# Side-chain swaps in a nanobody against a SLAP domain-containing protein

Target, a SLAP domain-containing protein from Bacillaceae: MQQLQFEASWQKSLSAKDRDLIETIFNETRYSGDFPVVFSSIREAINYKKDLLITVLVHNFSSSPLTFENIRLVYLNGQDVLADYTFTLPALIIPPYTSMPWTLIFPEGSYTAATSPLKGRLEIHD

Starting nanobody: QVQLQESGGGLVQAGGSLRLSCAASGTTLSGNDVGWYRQAPGKERELVAGISSFVYIEYADSVKGRFTISRDNAKNTVYLQMNSLKPEDTAVYYCAVGTSGDYRRADDYDYWGQGTQVTVSS

Numbering is sequential along each chain, with no antibody scheme. The structures and binding effects here all come from computation, and only experiments could confirm them.

The site combines a mostly helical stretch of the target, from S9 to I22, with a strand running from I42 to N47 and neighbouring strands carrying L53, T55 and I105. In the starting model, the nanobody's CDR2 places F54 and V55 against the helical stretch, while its Y56 and E58 hydrogen-bond to target N47. Nanobody D33 and R104 form salt bridges with target R43 and E44, respectively.

Each step is compared with the parent sequence, meaning the best design so far.

## Step 1: positions 55 and 106

With V to I at position 55 in CDR2 and A to P at position 106 in CDR3, predicted affinity increases. I55 keeps valine's contacts with target W10, S13 and L14, and its extra carbon extends the reach to S9. P106 still lies against target Y48 and adds I46. Both offer a little more nonpolar surface, so either could be responsible. Both carry forward.

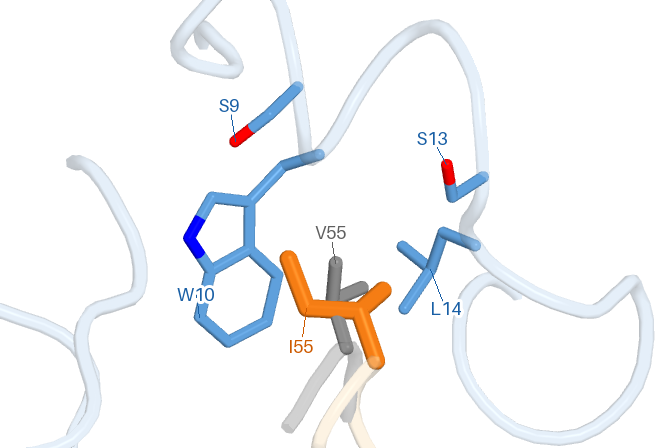
V to I at position 55 beside target S9, W10, S13 and L14, with the old side chain gray, the new one orange and target residues blue. Each close-up shows one of several predicted models, with close polar atoms joined by dashes; the text follows the consensus of the predictions, so the two can differ.

## Step 2: positions 31 and 53

Swapping G to S at position 31 in CDR1 and S to V at position 53 in CDR2 sends computed binding sharply down. In the parent, G31 only grazes target S15, K17 and D18, and S53 rests on R43. The variant has no reliable binding pose, so its contacts cannot identify the cause. The parent stays.

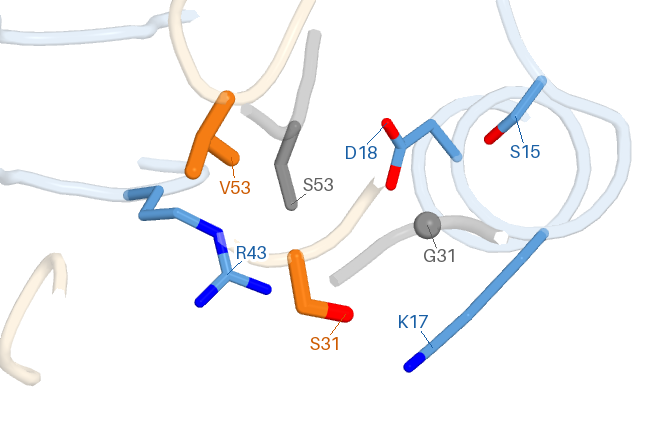
The swaps at positions 53 and 31, with target S15, K17, D18 and R43.

## Step 3: positions 54, 102 and 103

The combination of F to M at position 54, D to N at position 102 and Y to M at position 103 ranks far lower, and is dropped. The parent's F54 spans target W10, D18, I22, I42, R43 and T55. In CDR3, D102 makes a backbone-to-backbone hydrogen bond with target E44, which Y103 also touches. Disturbing both loops at once may be too much for this parent, but no dependable complex emerges to check that.

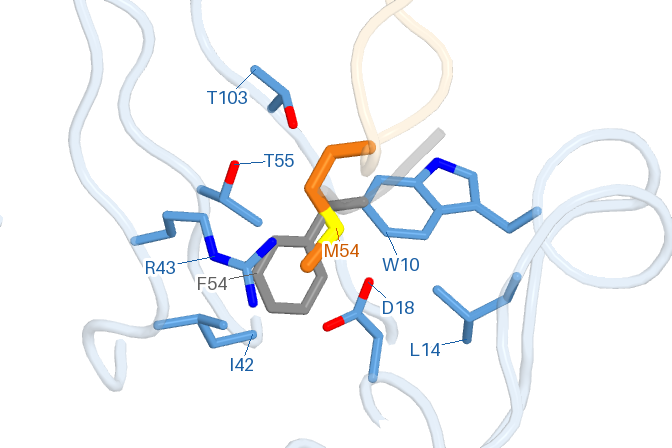
F to M at position 54 among target W10, L14, D18, I42 and R43.

## Step 4: positions 31, 53 and 103

Here G to S at position 31, S to V at position 53 and Y to M at position 103 are predicted to diminish binding greatly. Replacing the tyrosine beside target E44 does not rescue the pair from step 2. The pose is again uncertain, and nothing is kept.

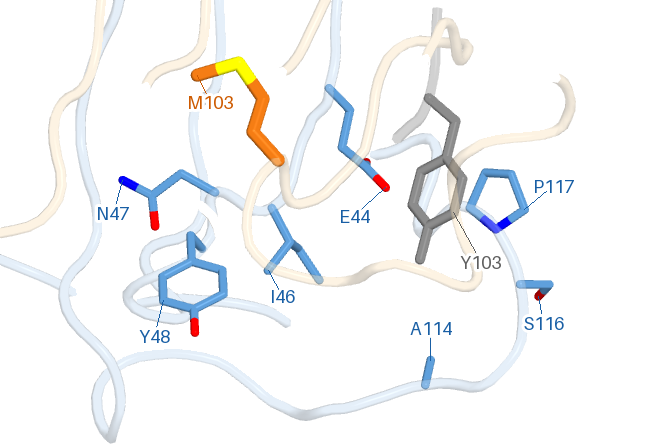
Y to M at position 103, laid onto the parent's pose near target E44, I46 and Y48.

## Step 5: positions 59 and 102

Predicted affinity decreases steeply with Y to F at position 59 in CDR2 and D to N at position 102. Y59 only brushes target K49, and D102 binds E44 through backbone atoms that asparagine also has. Those contacts do not explain why such mild swaps leave no credible pose. The parent is unchanged.

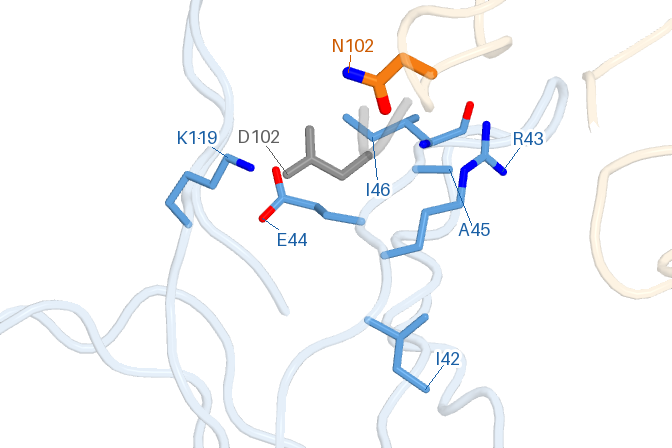
D to N at position 102, laid onto the parent's pose near target R43, E44 and A45.

## Step 6: positions 53 and 100

Pairing S to V at position 53 with S to T at position 100 in CDR3 ranks much lower. S53 touches target R43 in the parent, while S100 has no lasting target contact. Both replacements branch close to the backbone and might alter loop shape, though the model is too uncertain to tell. Neither is retained.

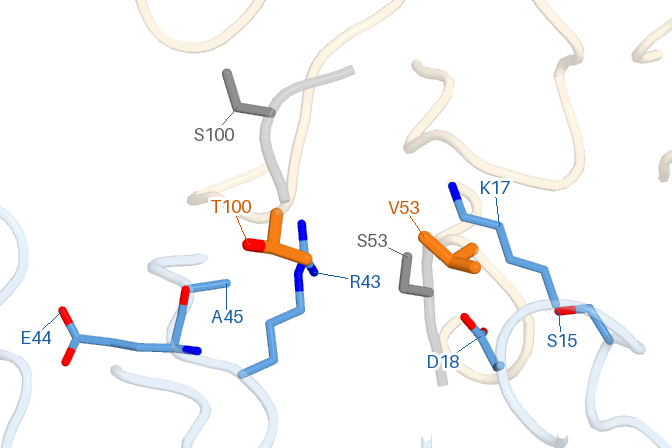
The swaps at positions 53 and 100, laid onto the parent's pose near target D18, R43 and E44.

## Step 7: positions 53 and 98

When S to V at position 53 comes with G to D at position 98 in CDR3, computed binding goes up. Nanobody V53 keeps target R43 and adds target L53, a natural partner for a nonpolar side chain. Nearby, nanobody F54 gains target L14 and L21 but loses I22 and its backbone hydrogen bond to D18.

Like the glycine before it, D98 makes no persistent target contact, so any effect is probably indirect. Valine at 53 also appeared in steps 2, 4 and 6, which shows how much the accompanying swaps matter. This pair joins the parent sequence.

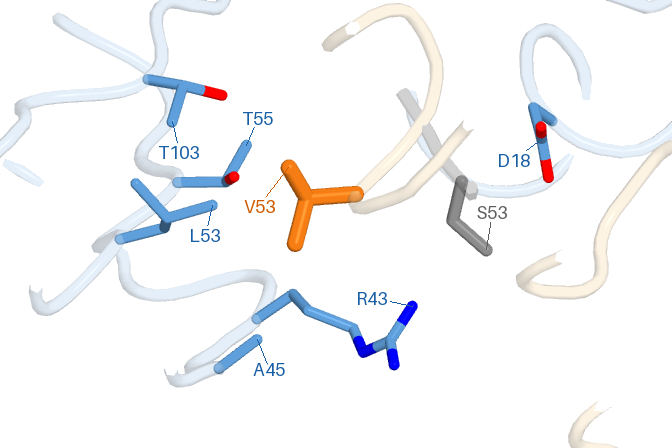
S to V at position 53 with target R43, A45, L53 and T55.

## Step 8: positions 52 and 54

Two CDR2 swaps, S to L at position 52 and F to L at position 54, are predicted to boost binding. Serine hardly reached target L53, whereas L52 lies against both L53 and N47. L54 covers less than phenylalanine did, touching only target D18, I22 and R43.

Meanwhile, nanobody V53 gains target E44 and A45, and the G31 backbone bonds to target R43, although nanobody Y56 and E58 give up some hydrogen bonds. A closer fit along the strand plausibly outweighs the losses. Both leucines carry forward.

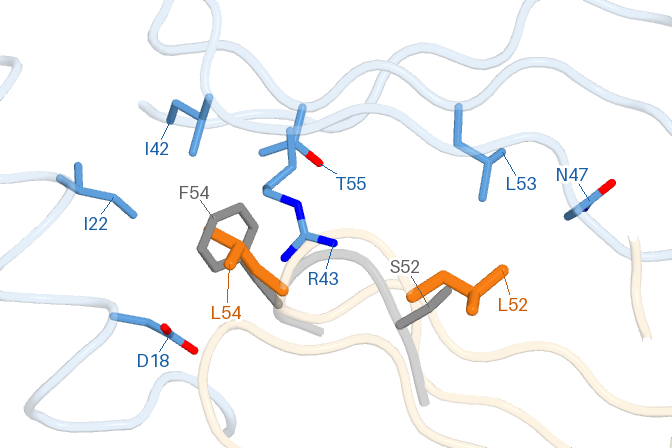
The swaps at positions 54 and 52, with target D18, I22, R43, N47 and L53.

## Step 9: positions 58 and 102

Introducing E to L at position 58 and D to W at position 102 makes predicted affinity decrease drastically. The parent's E58 hydrogen-bonds to target N47 and touches Y48, and a leucine side chain cannot make that bond. D102 by now just skims target P117, where tryptophan adds considerable bulk. With no trustworthy pose, either swap could be the cause, and both are discarded.

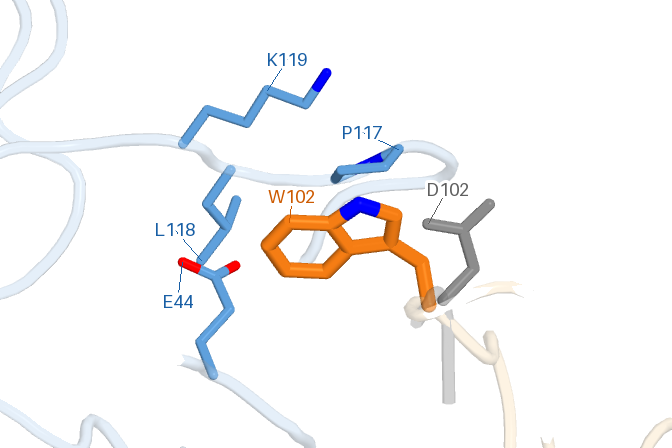
D to W at position 102 near target E44, P117, L118 and K119.

## Step 10: positions 58, 101 and 106

A variant with E to L at position 58, G to M at position 101 and P to Y at position 106 ranks far below the parent, which stays. The side chain bonding to target N47 is removed again. CDR3 also loses a flexible glycine near target R43 and E44 and a rigid proline against Y48. The complex is poorly defined, so these effects cannot be separated.

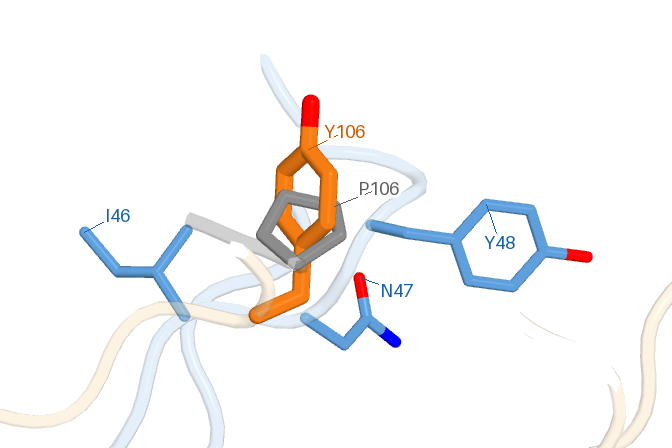
P to Y at position 106 beside target I46, N47 and Y48.

## Step 11: positions 30, 52 and 54

Computed binding goes down heavily with S to N at position 30 in CDR1, L to D at position 52 and L to G at position 54. S30 was only in light contact with target S15, K17 and D18. The leucines look more consequential: aspartate puts a charge beside nonpolar target L53, and glycine leaves no side chain for I22 and R43. That remains an inference, since no convincing pose forms. The parent is kept.

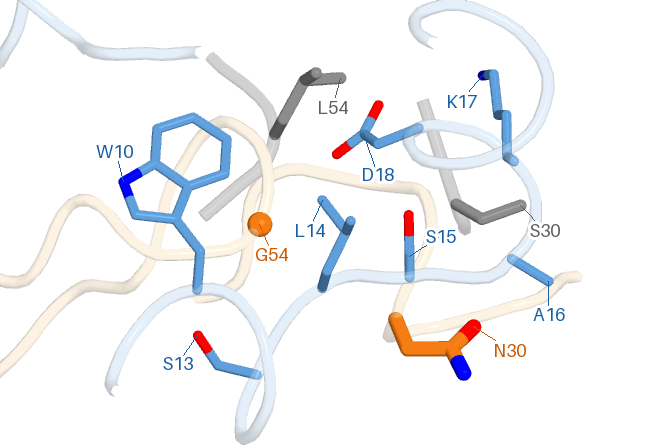
The swaps at positions 54 and 30, with target W10, L14, S15, K17 and D18.

## Step 12: positions 56 and 101

With Y to F at position 56 and G to S at position 101, the design ranks lower. F56 holds target L53 and I105 but loses T103, perhaps for want of the hydroxyl. S101 remains at the fringe of target R43. A new salt bridge between nanobody D102 and target K119 evidently does not compensate, and the swaps are left behind.

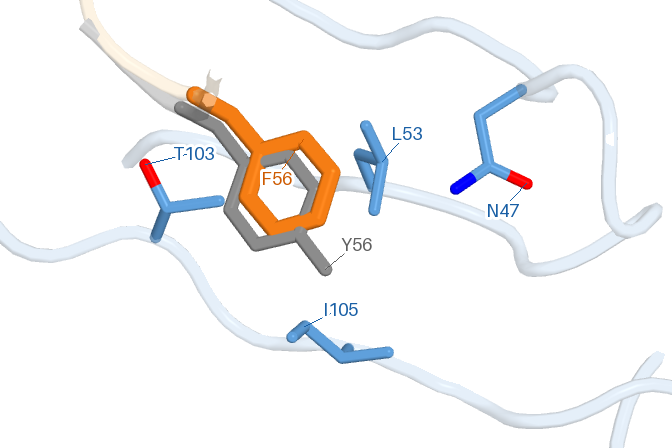
Y to F at position 56 with target N47, L53, T103 and I105.

## Step 13: positions 58 and 106

Together, E to W at position 58 and P to L at position 106 are predicted to diminish binding severely. Both parent residues touch target Y48, and tryptophan cannot accept a hydrogen bond from N47 as glutamate can. No pose is well supported, so larger nonpolar groups show no benefit here. The parent stands.

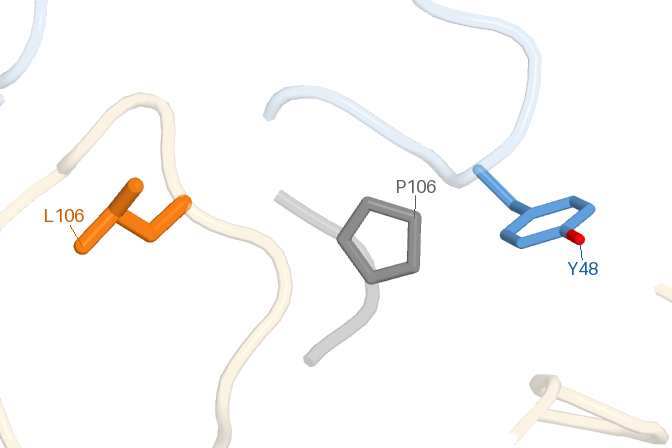
P to L at position 106, laid onto the parent's pose beside target Y48.

## Step 14: positions 31, 33 and 53

Predicted affinity decreases substantially after G to D at position 31, D to G at position 33 and V to I at position 53. D31 touches target K17 but lacks glycine's backbone hydrogen bonds to D18 and R43, and G33 gives up the salt bridge to R43. I53 still meets target R43, A45 and L53, but loses E44 and the backbone bond to target T55. Together these losses probably loosen the hold around the strand. None of the swaps is kept.

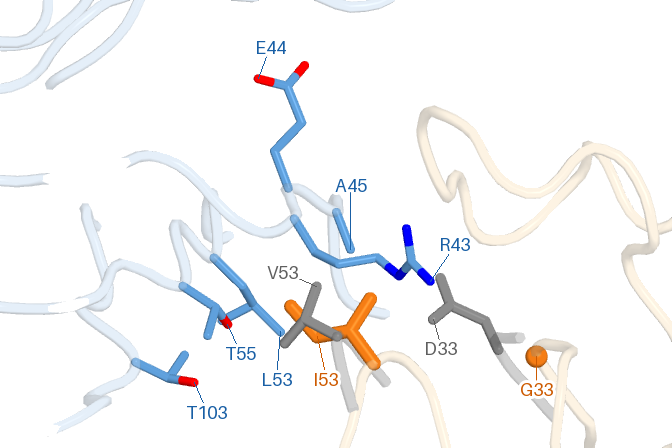
The swaps at positions 53 and 33, with target R43, E44, A45, L53 and T55.

## Step 15: positions 54, 102 and 103

Combining L to M at position 54, D to N at position 102 and Y to M at position 103 makes computed binding go up. The long, flexible M54 keeps target D18, I22 and R43 and adds W10, L14, L21 and I42. N102 settles against target P117, while M103 has a weaker touch on I46 than tyrosine did. The nanobody's D33 salt bridge to target R43 disappears.

Fuller nonpolar contact at 54 is a plausible explanation, though it is not isolated. These same residues ranked far lower in step 3, before positions 52, 53 and 98 changed, so their value appears to depend on the background. All three carry forward.

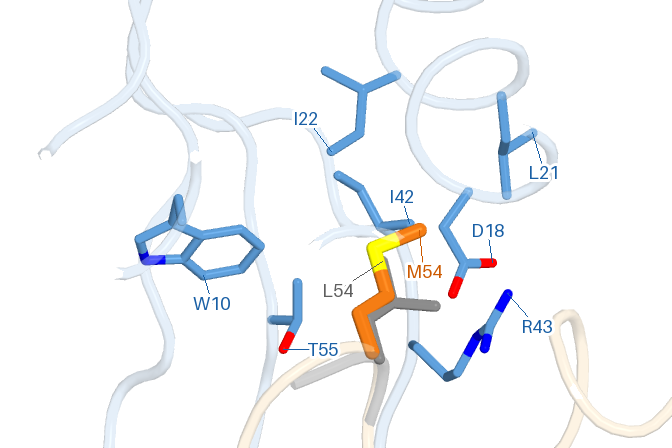
L to M at position 54 among target W10, D18, L21, I22, I42 and R43.

## Step 16: positions 54 and 56

Swapping M to Y at position 54 and Y to M at position 56 ranks much lower. Y54 gains target T55 but loses L21 and I22, and nanobody V53 comes away from target R43 and A45. M56 preserves the contacts with target L53 and I105. Phenylalanine was accommodated at 54 earlier, so the trouble may be tyrosine's hydroxyl, the altered surroundings or the loss of the ring at 56. The parent remains.

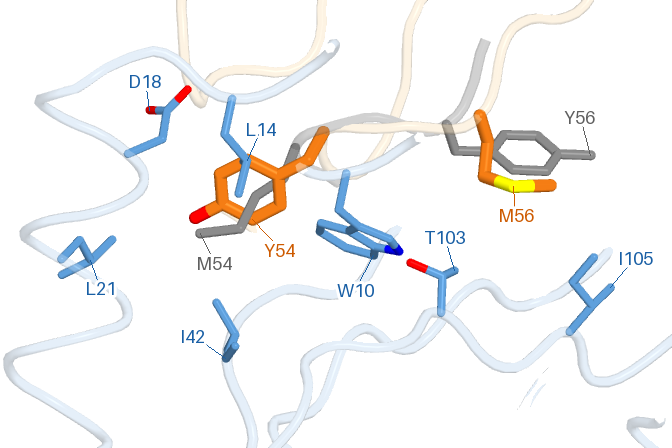
The swaps at positions 54 and 56, with target W10, L14, L21, I42 and I105.

## Step 17: positions 58 and 104

With E to L at position 58 and R to T at position 104 in CDR3, computed binding goes far down. L58 still touches target N47, but the hydrogen bond is gone. R104 only skirted target I46, T115 and S116, and T104 stays faintly in touch with I46. The missing bond is the likelier cause and fits every replacement of E58, although none was tested alone. Both swaps are dropped.

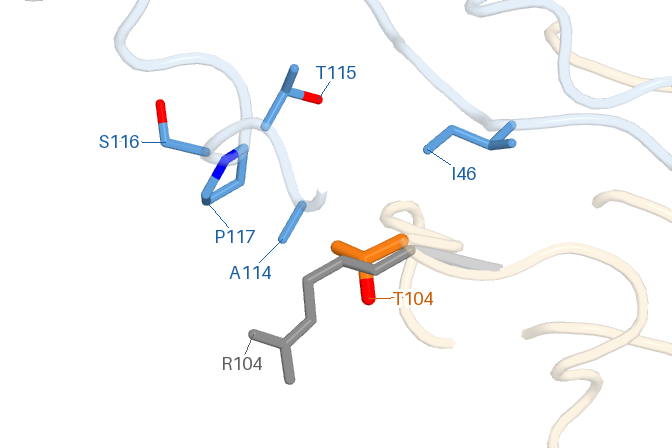
R to T at position 104 near target I46, T115, S116 and P117.

## The resulting design

The best design comes from step 15. It ranks far higher than the start, with a confidently predicted interface, and carries L52, V53, M54, I55, D98, N102, M103 and P106.

Its sequence: QVQLQESGGGLVQAGGSLRLSCAASGTTLSGNDVGWYRQAPGKERELVAGILVMIYIEYADSVKGRFTISRDNAKNTVYLQMNSLKPEDTAVYYCAVDTSGNMRRPDDYDYWGQGTQVTVSS

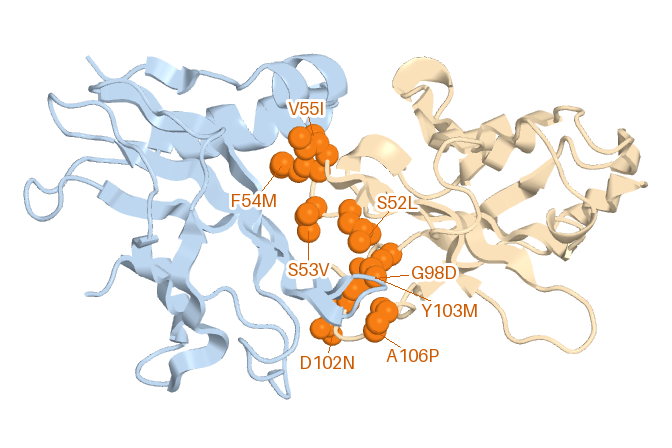
The whole final complex, target pale blue and nanobody pale orange, with side chains that differ from the start as orange spheres.

## What this target wants from a binder

The predictions favor a largely nonpolar CDR2. Leucine at 52 and valine at 53 cover the target's strands around R43, A45, N47 and L53. Flexible methionine at 54 reaches target W10, L14, L21, I22 and I42, isoleucine at 55 lies along W10 and S13, and tyrosine at 56 covers L53 and I105.

Around that core, the models favor glutamate at 58 for its hydrogen bond to target N47, glycine at 31 with its backbone bonded to R43, and proline at 106 against I46 and Y48. Salt bridges seem less decisive, since the best design lacks those of the start.

The predictions argue against nonpolar replacements at 58, a charge at 52, glycine or tyrosine at 54, and larger residues at 31, 101 or 106. Every step combined swaps, and some residues fared very differently in different company, so these preferences are best read as applying to the combination.